Side-chain swaps in a minibinder against a Camelineae cystatin domain

A loop tyrosine, the last of three tyrosines in a row, distinguishes the site studied here on a cystatin domain-containing protein from Camelineae. The binder was a helical protein of 65 residues. All structures and effects described below were computed from predicted interfaces, and none was measured.

Target sequence: MLGRVYLSYEVGSFPKNLIPPHIRRDENKEPKYTTQQECVMMRRQVRKSKGFDIDFTQFRSVFNYRPVNFDCKEYSLAPETTRGLLERLSRNSLKNYNKEWFTEYEFLNVVKANSYMCSGRMYFITFEVRDPYDNLPKLFQARVRYYYDVTDDYILCRPKPNQKVKCVGTAKTHKR

Starting binder: MAEFSAPTLFVIENMKSLKEIYRRKKGRNVSDEKIEKYLRVMIRQELGKLASDEIIDAMVKEVIK

In silico complex, binder last:
Amino acid sequence: MLGRVYLSYEVGSFPKNLIPPHIRRDENKEPKYTTQQECVMMRRQVRKSKGFDIDFTQFRSVFNYRPVNFDCKEYSLAPETTRGLLERLSRNSLKNYNKEWFTEYEFLNVVKANSYMCSGRMYFITFEVRDPYDNLPKLFQARVRYYYDVTDDYILCRPKPNQKVKCVGTAKTHKR
Amino acid sequence: MAEFSAPTLFVIENMKSLKEIYRRKKGRNVSDEKIEKYLRVMIRQELGKLASDEIIDAMVKEVIK
Repeated sequence: MLGRVYLSYEVGSFPKNLIPPHIRRDENKEPKYTTQQECVMMRRQVRKSKGFDIDFTQFRSVFNYRPVNFDCKEYSLAPETTRGLLERLSRNSLKNYNKEWFTEYEFLNVVKANSYMCSGRMYFITFEVRDPYDNLPKLFQARVRYYYDVTDDYILCRPKPNQKVKCVGTAKTHKR
Repeated sequence: MAEFSAPTLFVIENMKSLKEIYRRKKGRNVSDEKIEKYLRVMIRQELGKLASDEIIDAMVKEVIK
């Protein structure tokens, strides 16, 4: 089940009776949508893509669903880097997929990820694999609940729906 | 005395839930002292630059309580 969409608020000080504002980006740009309209838009994108595809450039409000900055050196999750974590979760998810479906897709790289805080952190990872049957890259999606120091929950791994790829090989990937 | 804001209470609630999941997955050998150390690290990782050590200490105390 997908986590509910909600606005992120500032967390920080122990002020008396102060209610912190919700977090916004790009305050120097004229808004195109109200906060309520942005909430509707975010819920729709999350529902439609099952959390994997969100165009964050449409929003000034910051939500619990956030893009993961795995290339940023300043945003590392020591001792493992963010990129290292996402690669590990993707490789494990793909291994499970290959085992279940009797396929031999080869992991290539992480493309993007979204996350939200829960009891742990839910990751929605889009990654690239090599299809050994047509030798073309394909996109896969993995949903993983990360618990930091204990066994993670591998919830979903699948080829990205509705991707347009040329298929030059024949399907030896059919489950028997 | 300062009170936790509603967003901070939401984080505390998630950490309480994570504490129980952590105990279940790690088994009965996890001491309260080890759980506190892990919670402090986990809260800092979730809050990043937004939280002082003082706030994190207060949140850990509330989660352990």

In the starting model, the binder's first helix ran past target Y6, M117, S119 and Y147 to V150, while its second helix met target M117, R121, Y148 and D149. Each mutant was compared with the parent, meaning the best design up to that point. Swapped positions always belong to the binder.

(1) L18E, in helix 1, was disfavored by the calculation. The leucine had rested against target S119 and Y148, whereas the mutant could not be placed on the target with confidence. Burying a carboxylate beside an aromatic ring was probably costly, although no reliable model was available to show this.

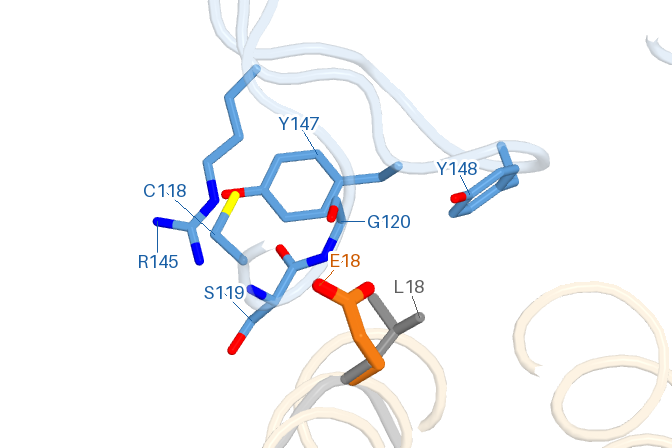
L18E laid onto the earlier design's pose near target S119, Y147 and Y148, with the old side chain gray, the new one orange and target residues blue. These views use one predicted model apiece and draw its polar contacts as dashes; the discussion ignores those that don't recur across predictions.

(2) With the loop swap S31P, computed binding went up sharply. Neither serine nor proline kept a steady contact with the target, so the contacts offered no explanation. Proline restricts the backbone and may have steadied the connection between helices 1 and 2. This mutant became the parent.

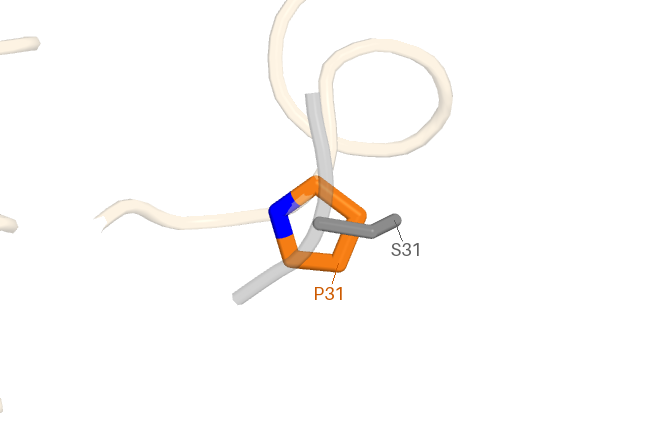
S31P, with the old binder laid onto the new pose and no target residue close enough to be drawn.

(3) Y38A in helix 2 and L50M in the following loop were together expected to enhance affinity. Y38 had touched target L77, Y148 and D149 and hydrogen-bonded to D149; alanine touched only Y148. M50 reached target Y9 and L18, where leucine had found no lasting partner. Binder Y22 now hydrogen-bonded to D149, binder K37 bonded to the target A78 backbone, and binder Q45 met Y148, although binder K26 lost its salt bridge to D149. Removing the ring may have let helix 2 settle while methionine extended the nonpolar interface, but their contributions could not be separated. Both swaps were carried forward.

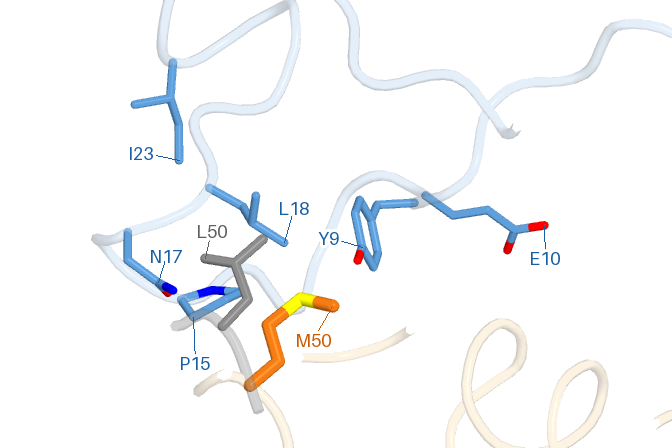
L50M, shown with target Y9, P15, L18 and I23.

(4) I21V, in helix 1, left predicted affinity essentially unchanged. Valine lay against target Y147 as isoleucine had, suggesting that the smaller branched side chain covered the ring adequately. The parent was retained.

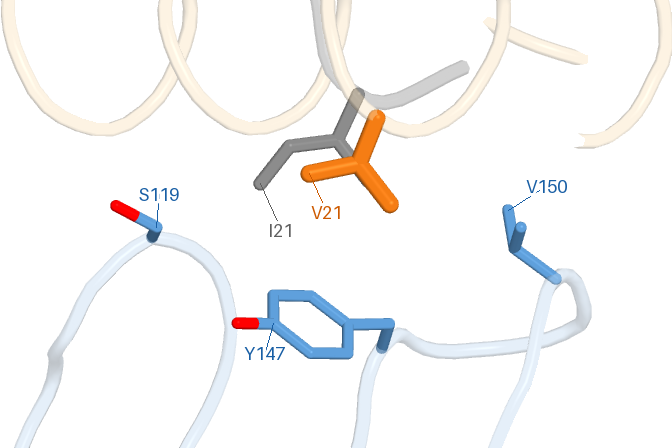
I21V beside target S119, Y147 and V150.

(5) Q45M, in helix 2, was expected to hurt binding. The glutamine had hydrogen-bonded to target R121, Y148 and the Y75 backbone while lying against all three residues. Methionine still touched Y75 and R121 but made none of these bonds, and binder Y22 let go of target D149. The position appeared to need the amide, which can both donate and accept hydrogen bonds.

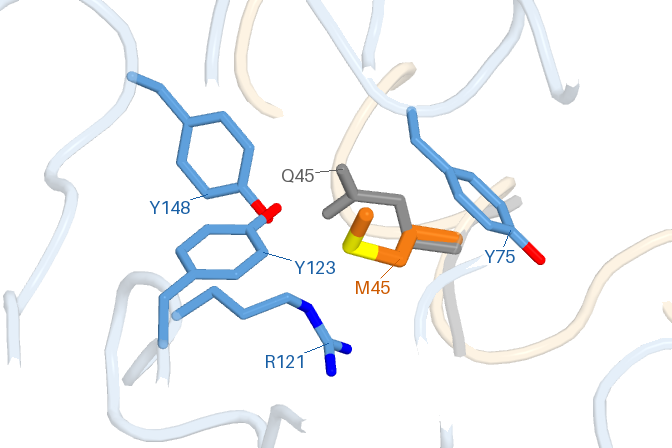
Q45M among target Y75, R121, Y123 and Y148.

(6) For P7L, in helix 1, the calculation showed no clear preference. Proline had only grazed target S8, whereas leucine leaned on both S8 and Y9. The extra contact at the edge of the site apparently added little, and the swap was not kept.

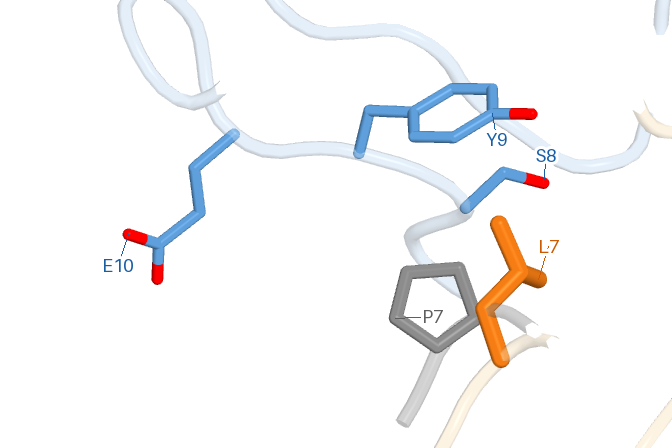
P7L next to target S8, Y9 and E10.

(7) Computed binding held roughly level with M42H, in helix 2. Methionine had lain against target M117, S119 and Y148; histidine instead met G120, Y146 and Y147 and hydrogen-bonded to the Y147 backbone. Binder S17 lost its hydrogen bond to target S119, so gains and losses may have cancelled. The parent kept its methionine.

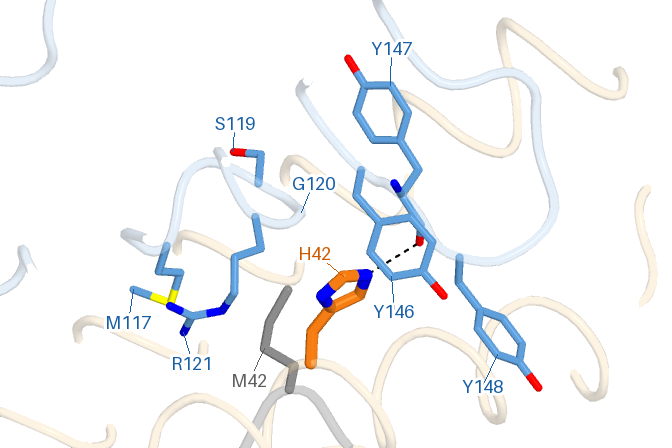
M42H with target M117, S119, G120, Y147 and Y148.

(8) L18A made predicted affinity fall steeply. In this parent, the leucine sat against target Y147 and Y148, but alanine touched only S119, and binder Y22 lost its hold on target D149. Together with L18E, this suggested that the two rings needed a sizeable, uncharged neighbor.

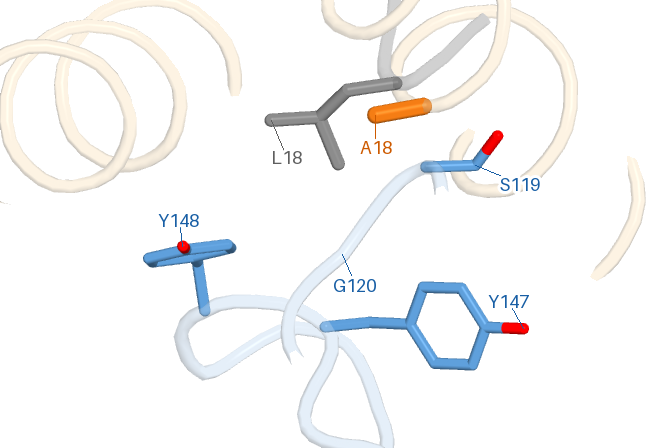
L18A near target S119, G120, Y147 and Y148.

(9) Combining F10E in helix 1 with Q45M was strongly disfavored by the calculation. Glutamate preserved the phenylalanine's contacts with target Y6 and M117 and added a hydrogen bond to Y6, while M45 again lacked the glutamine's side-chain bonds. Since Q45M alone had cost less, F10E probably added to the penalty, perhaps by placing a charge against the nonpolar M117.

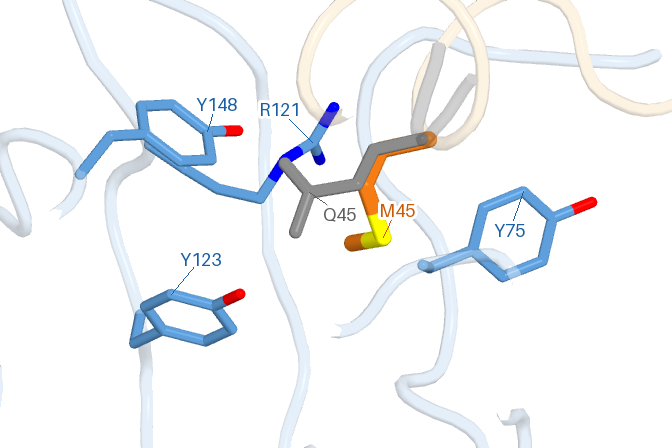
Q45M in the double mutant, with target Y75, R121 and Y148.

(10) M42Y was expected to reduce affinity. Tyrosine kept the contacts with target M117 and Y148, exchanged S119 for G120, and hydrogen-bonded to the C118 backbone. Binder N14, however, lost its contact and hydrogen bond with target S119. As histidine had been tolerated, the larger ring may have crowded this part of the interface.

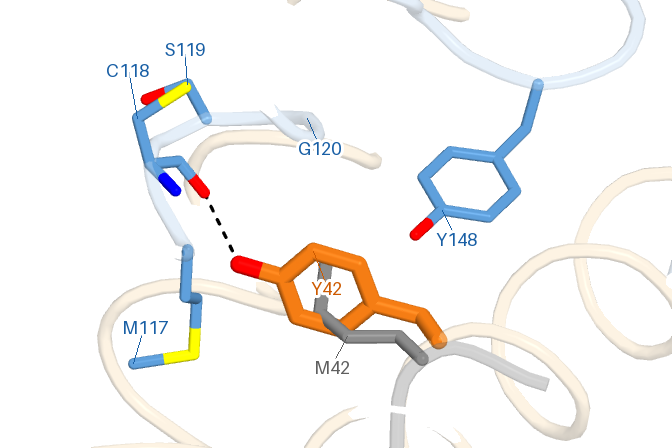
M42Y beside target M117, C118, S119, G120 and Y148.

(11) When K37R and V41R were introduced into helix 2, computed binding went down substantially. K37 had touched target L77 and bonded to the A78 backbone, but R37 found no stable partner. R41 kept the valine's contacts with target L77 and Y148, lost S76, took over the A78 bond and formed a salt bridge with D149. Binder Y22 lost D149, possibly displaced by the long arginine, though neither swap was tested alone.

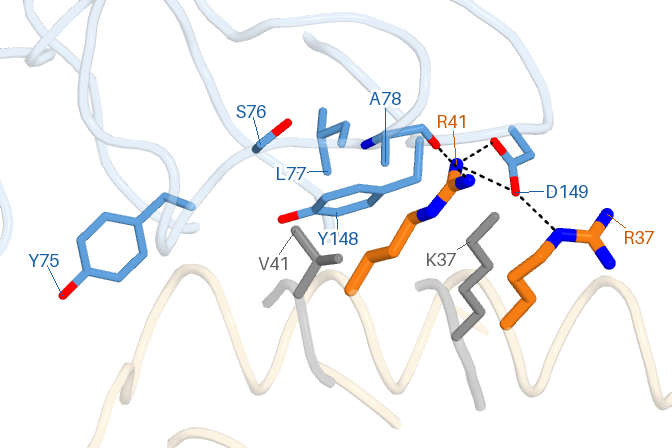
V41R and K37R with target S76, L77, A78, Y148 and D149.

(12) Predicted affinity fell when I21V was paired with the loop swap R28P. Valine still met target Y147, and position 28 had no steady target contact before or after. Elsewhere, binder K37 lost its bond to target A78, and the bond from binder Y22 shifted to the backbone of target D149. Because I21V alone had been neutral, the proline was the likelier cause, perhaps through a change in loop shape.

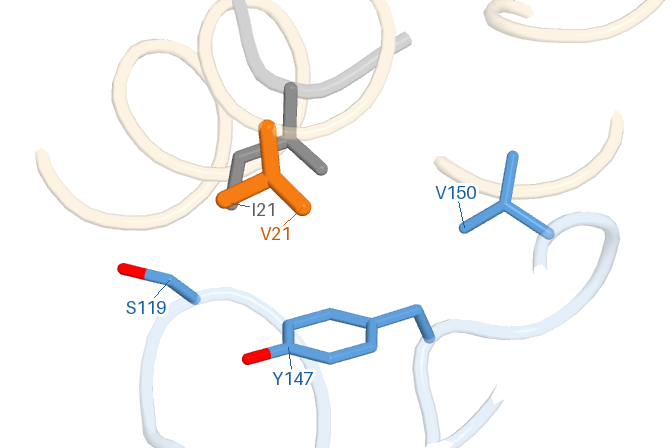
I21V in the double mutant, near target S119, Y147 and V150.

(13) K25N in helix 1 and K49E in the loop after helix 2 were jointly expected to hurt binding severely. K25 had lain against target V150 and K49 had just brushed target Y75; the mutant yielded no trustworthy bound arrangement. Losing two positive charges and adding a negative one may have mattered, but the cause remained unresolved.

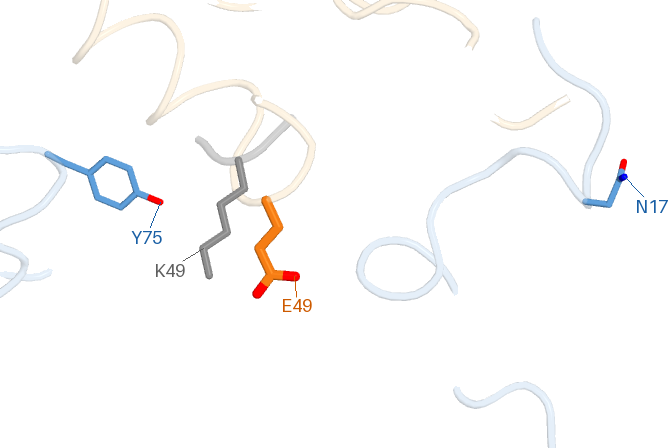
K49E with target N17 and Y75.

(14) The calculation disfavored E46H, in helix 2, combined with M50L. The glutamate had formed salt bridges with target R66 and R121. Histidine lost both, while retaining the M117 contact and the bonds from its own backbone to target Y9 and R66. L50 still touched target Y9 but no longer target L18. Lost charge pairing was a plausible cause, although the leucine could have contributed.

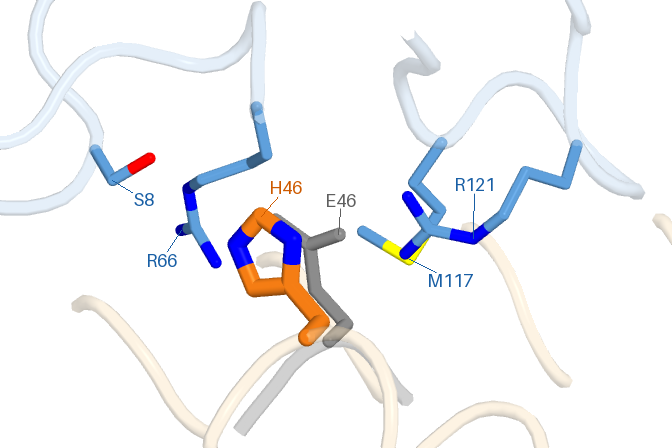
E46H near target R66, M117 and R121.

(15) F10I and I21L, both in helix 1, made no appreciable difference to computed binding. Isoleucine kept the contact with target Y6 but lost M117, while leucine kept target Y147 and added V150. Either both positions accepted other nonpolar shapes or the effects offset each other. Neither swap was adopted.

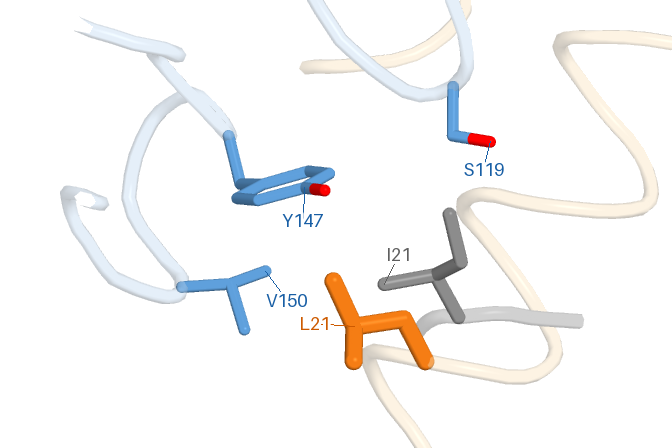
I21L beside target S119, Y147 and V150.

(16) L18Y was expected neither to help nor to hurt. Tyrosine preserved the leucine's contacts with target Y147 and Y148, added S119, and hydrogen-bonded to the Y147 backbone. This fitted the inference that position 18 needed uncharged bulk. The extra bond brought no net predicted gain, and leucine stayed.

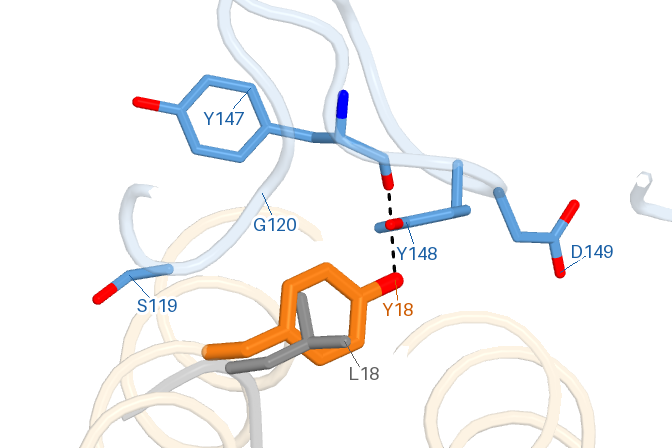
L18Y with target S119, Y147, Y148 and D149.

(17) With K34R and E46Y, both in helix 2, predicted affinity dropped by a wide margin. R34 formed a salt bridge with target D149, which lysine had scarcely reached, and binder Y22 lost its earlier bond to that aspartate. Y46 retained only the contact with target M117, forfeiting both salt bridges and the backbone bonds to Y9 and R66. These losses probably outweighed the new ion pair, though the swaps were not separated.

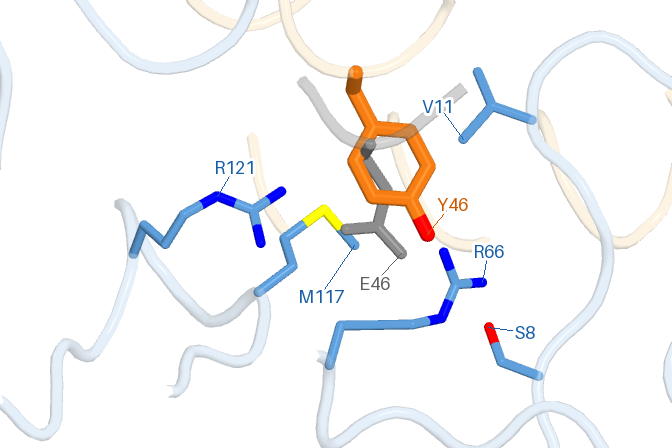
E46Y among target V11, R66, M117 and R121.

(18) E46N together with M50L lowered computed binding. Asparagine kept the backbone bonds and the target M117 contact and hydrogen-bonded to R121, but could form neither salt bridge. L50 touched target Y9, F14 and L18, covering both of the methionine's partners. This pointed to the missing negative charge as the likelier cause, without proving it.

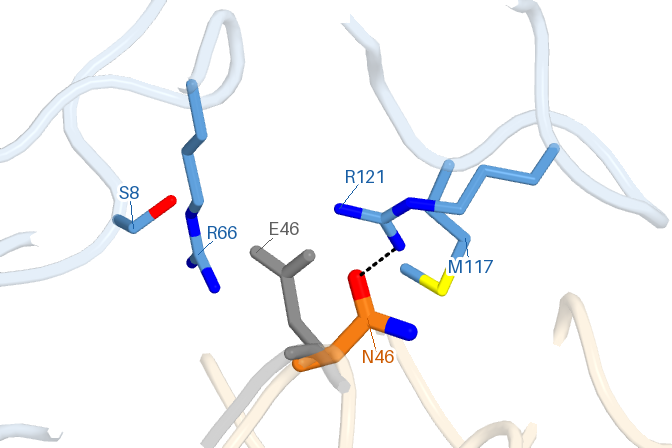
E46N near target R66, M117 and R121.

The best design overall was mutant 3, which carried S31P, Y38A and L50M. Its interface was predicted with confidence, and its computed binding was far better than that of the starting binder.

Final binder: MAEFSAPTLFVIENMKSLKEIYRRKKGRNVPDEKIEKALRVMIRQELGKMASDEIIDAMVKEVIK

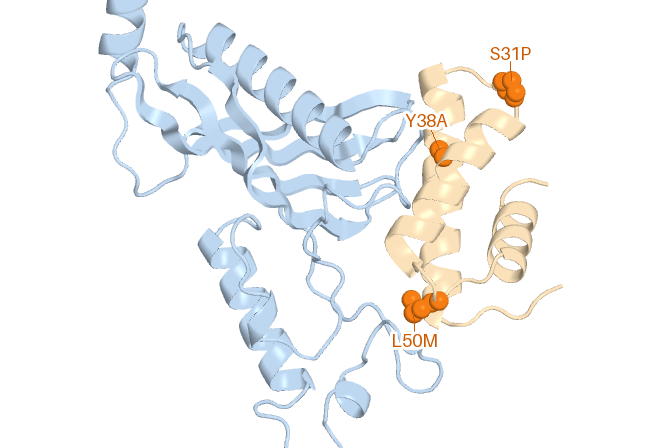
The whole final complex, with the target pale blue, the binder pale orange and side chains that differ from the start as orange spheres.

Taken together, the predictions favored a binder that surrounded target Y148 with nonpolar side chains and supplied polar partners nearby. Binder position 18 needed a large uncharged residue, leucine or tyrosine, against target Y147 and Y148. Glutamine was preferred at 45 for its hydrogen bonds to target Y75, R121 and Y148. Glutamate at 46 appeared best suited to target R66 and R121, although it was only ever replaced alongside another swap. Binder Y22 was never swapped, but its bond to target D149 was lost or shifted in several disfavored mutants and in none of the neutral ones.

Around these positions, the calculation accepted nonpolar residues at 10 and 21, against target Y6 and Y147 respectively, and methionine or histidine at 42. It favored alanine at 38 and methionine at 50 as a pair, and proline at 31, away from the interface. The predictions argued against charging or truncating position 18, placing tyrosine at 42, removing the amide at 45 or the charge at 46, and, less certainly, introducing glutamate at 10 or proline at 28. They also disfavored the paired lysine replacements at 25 and 49, and both mutants that brought an arginine to target D149 at the apparent expense of binder Y22.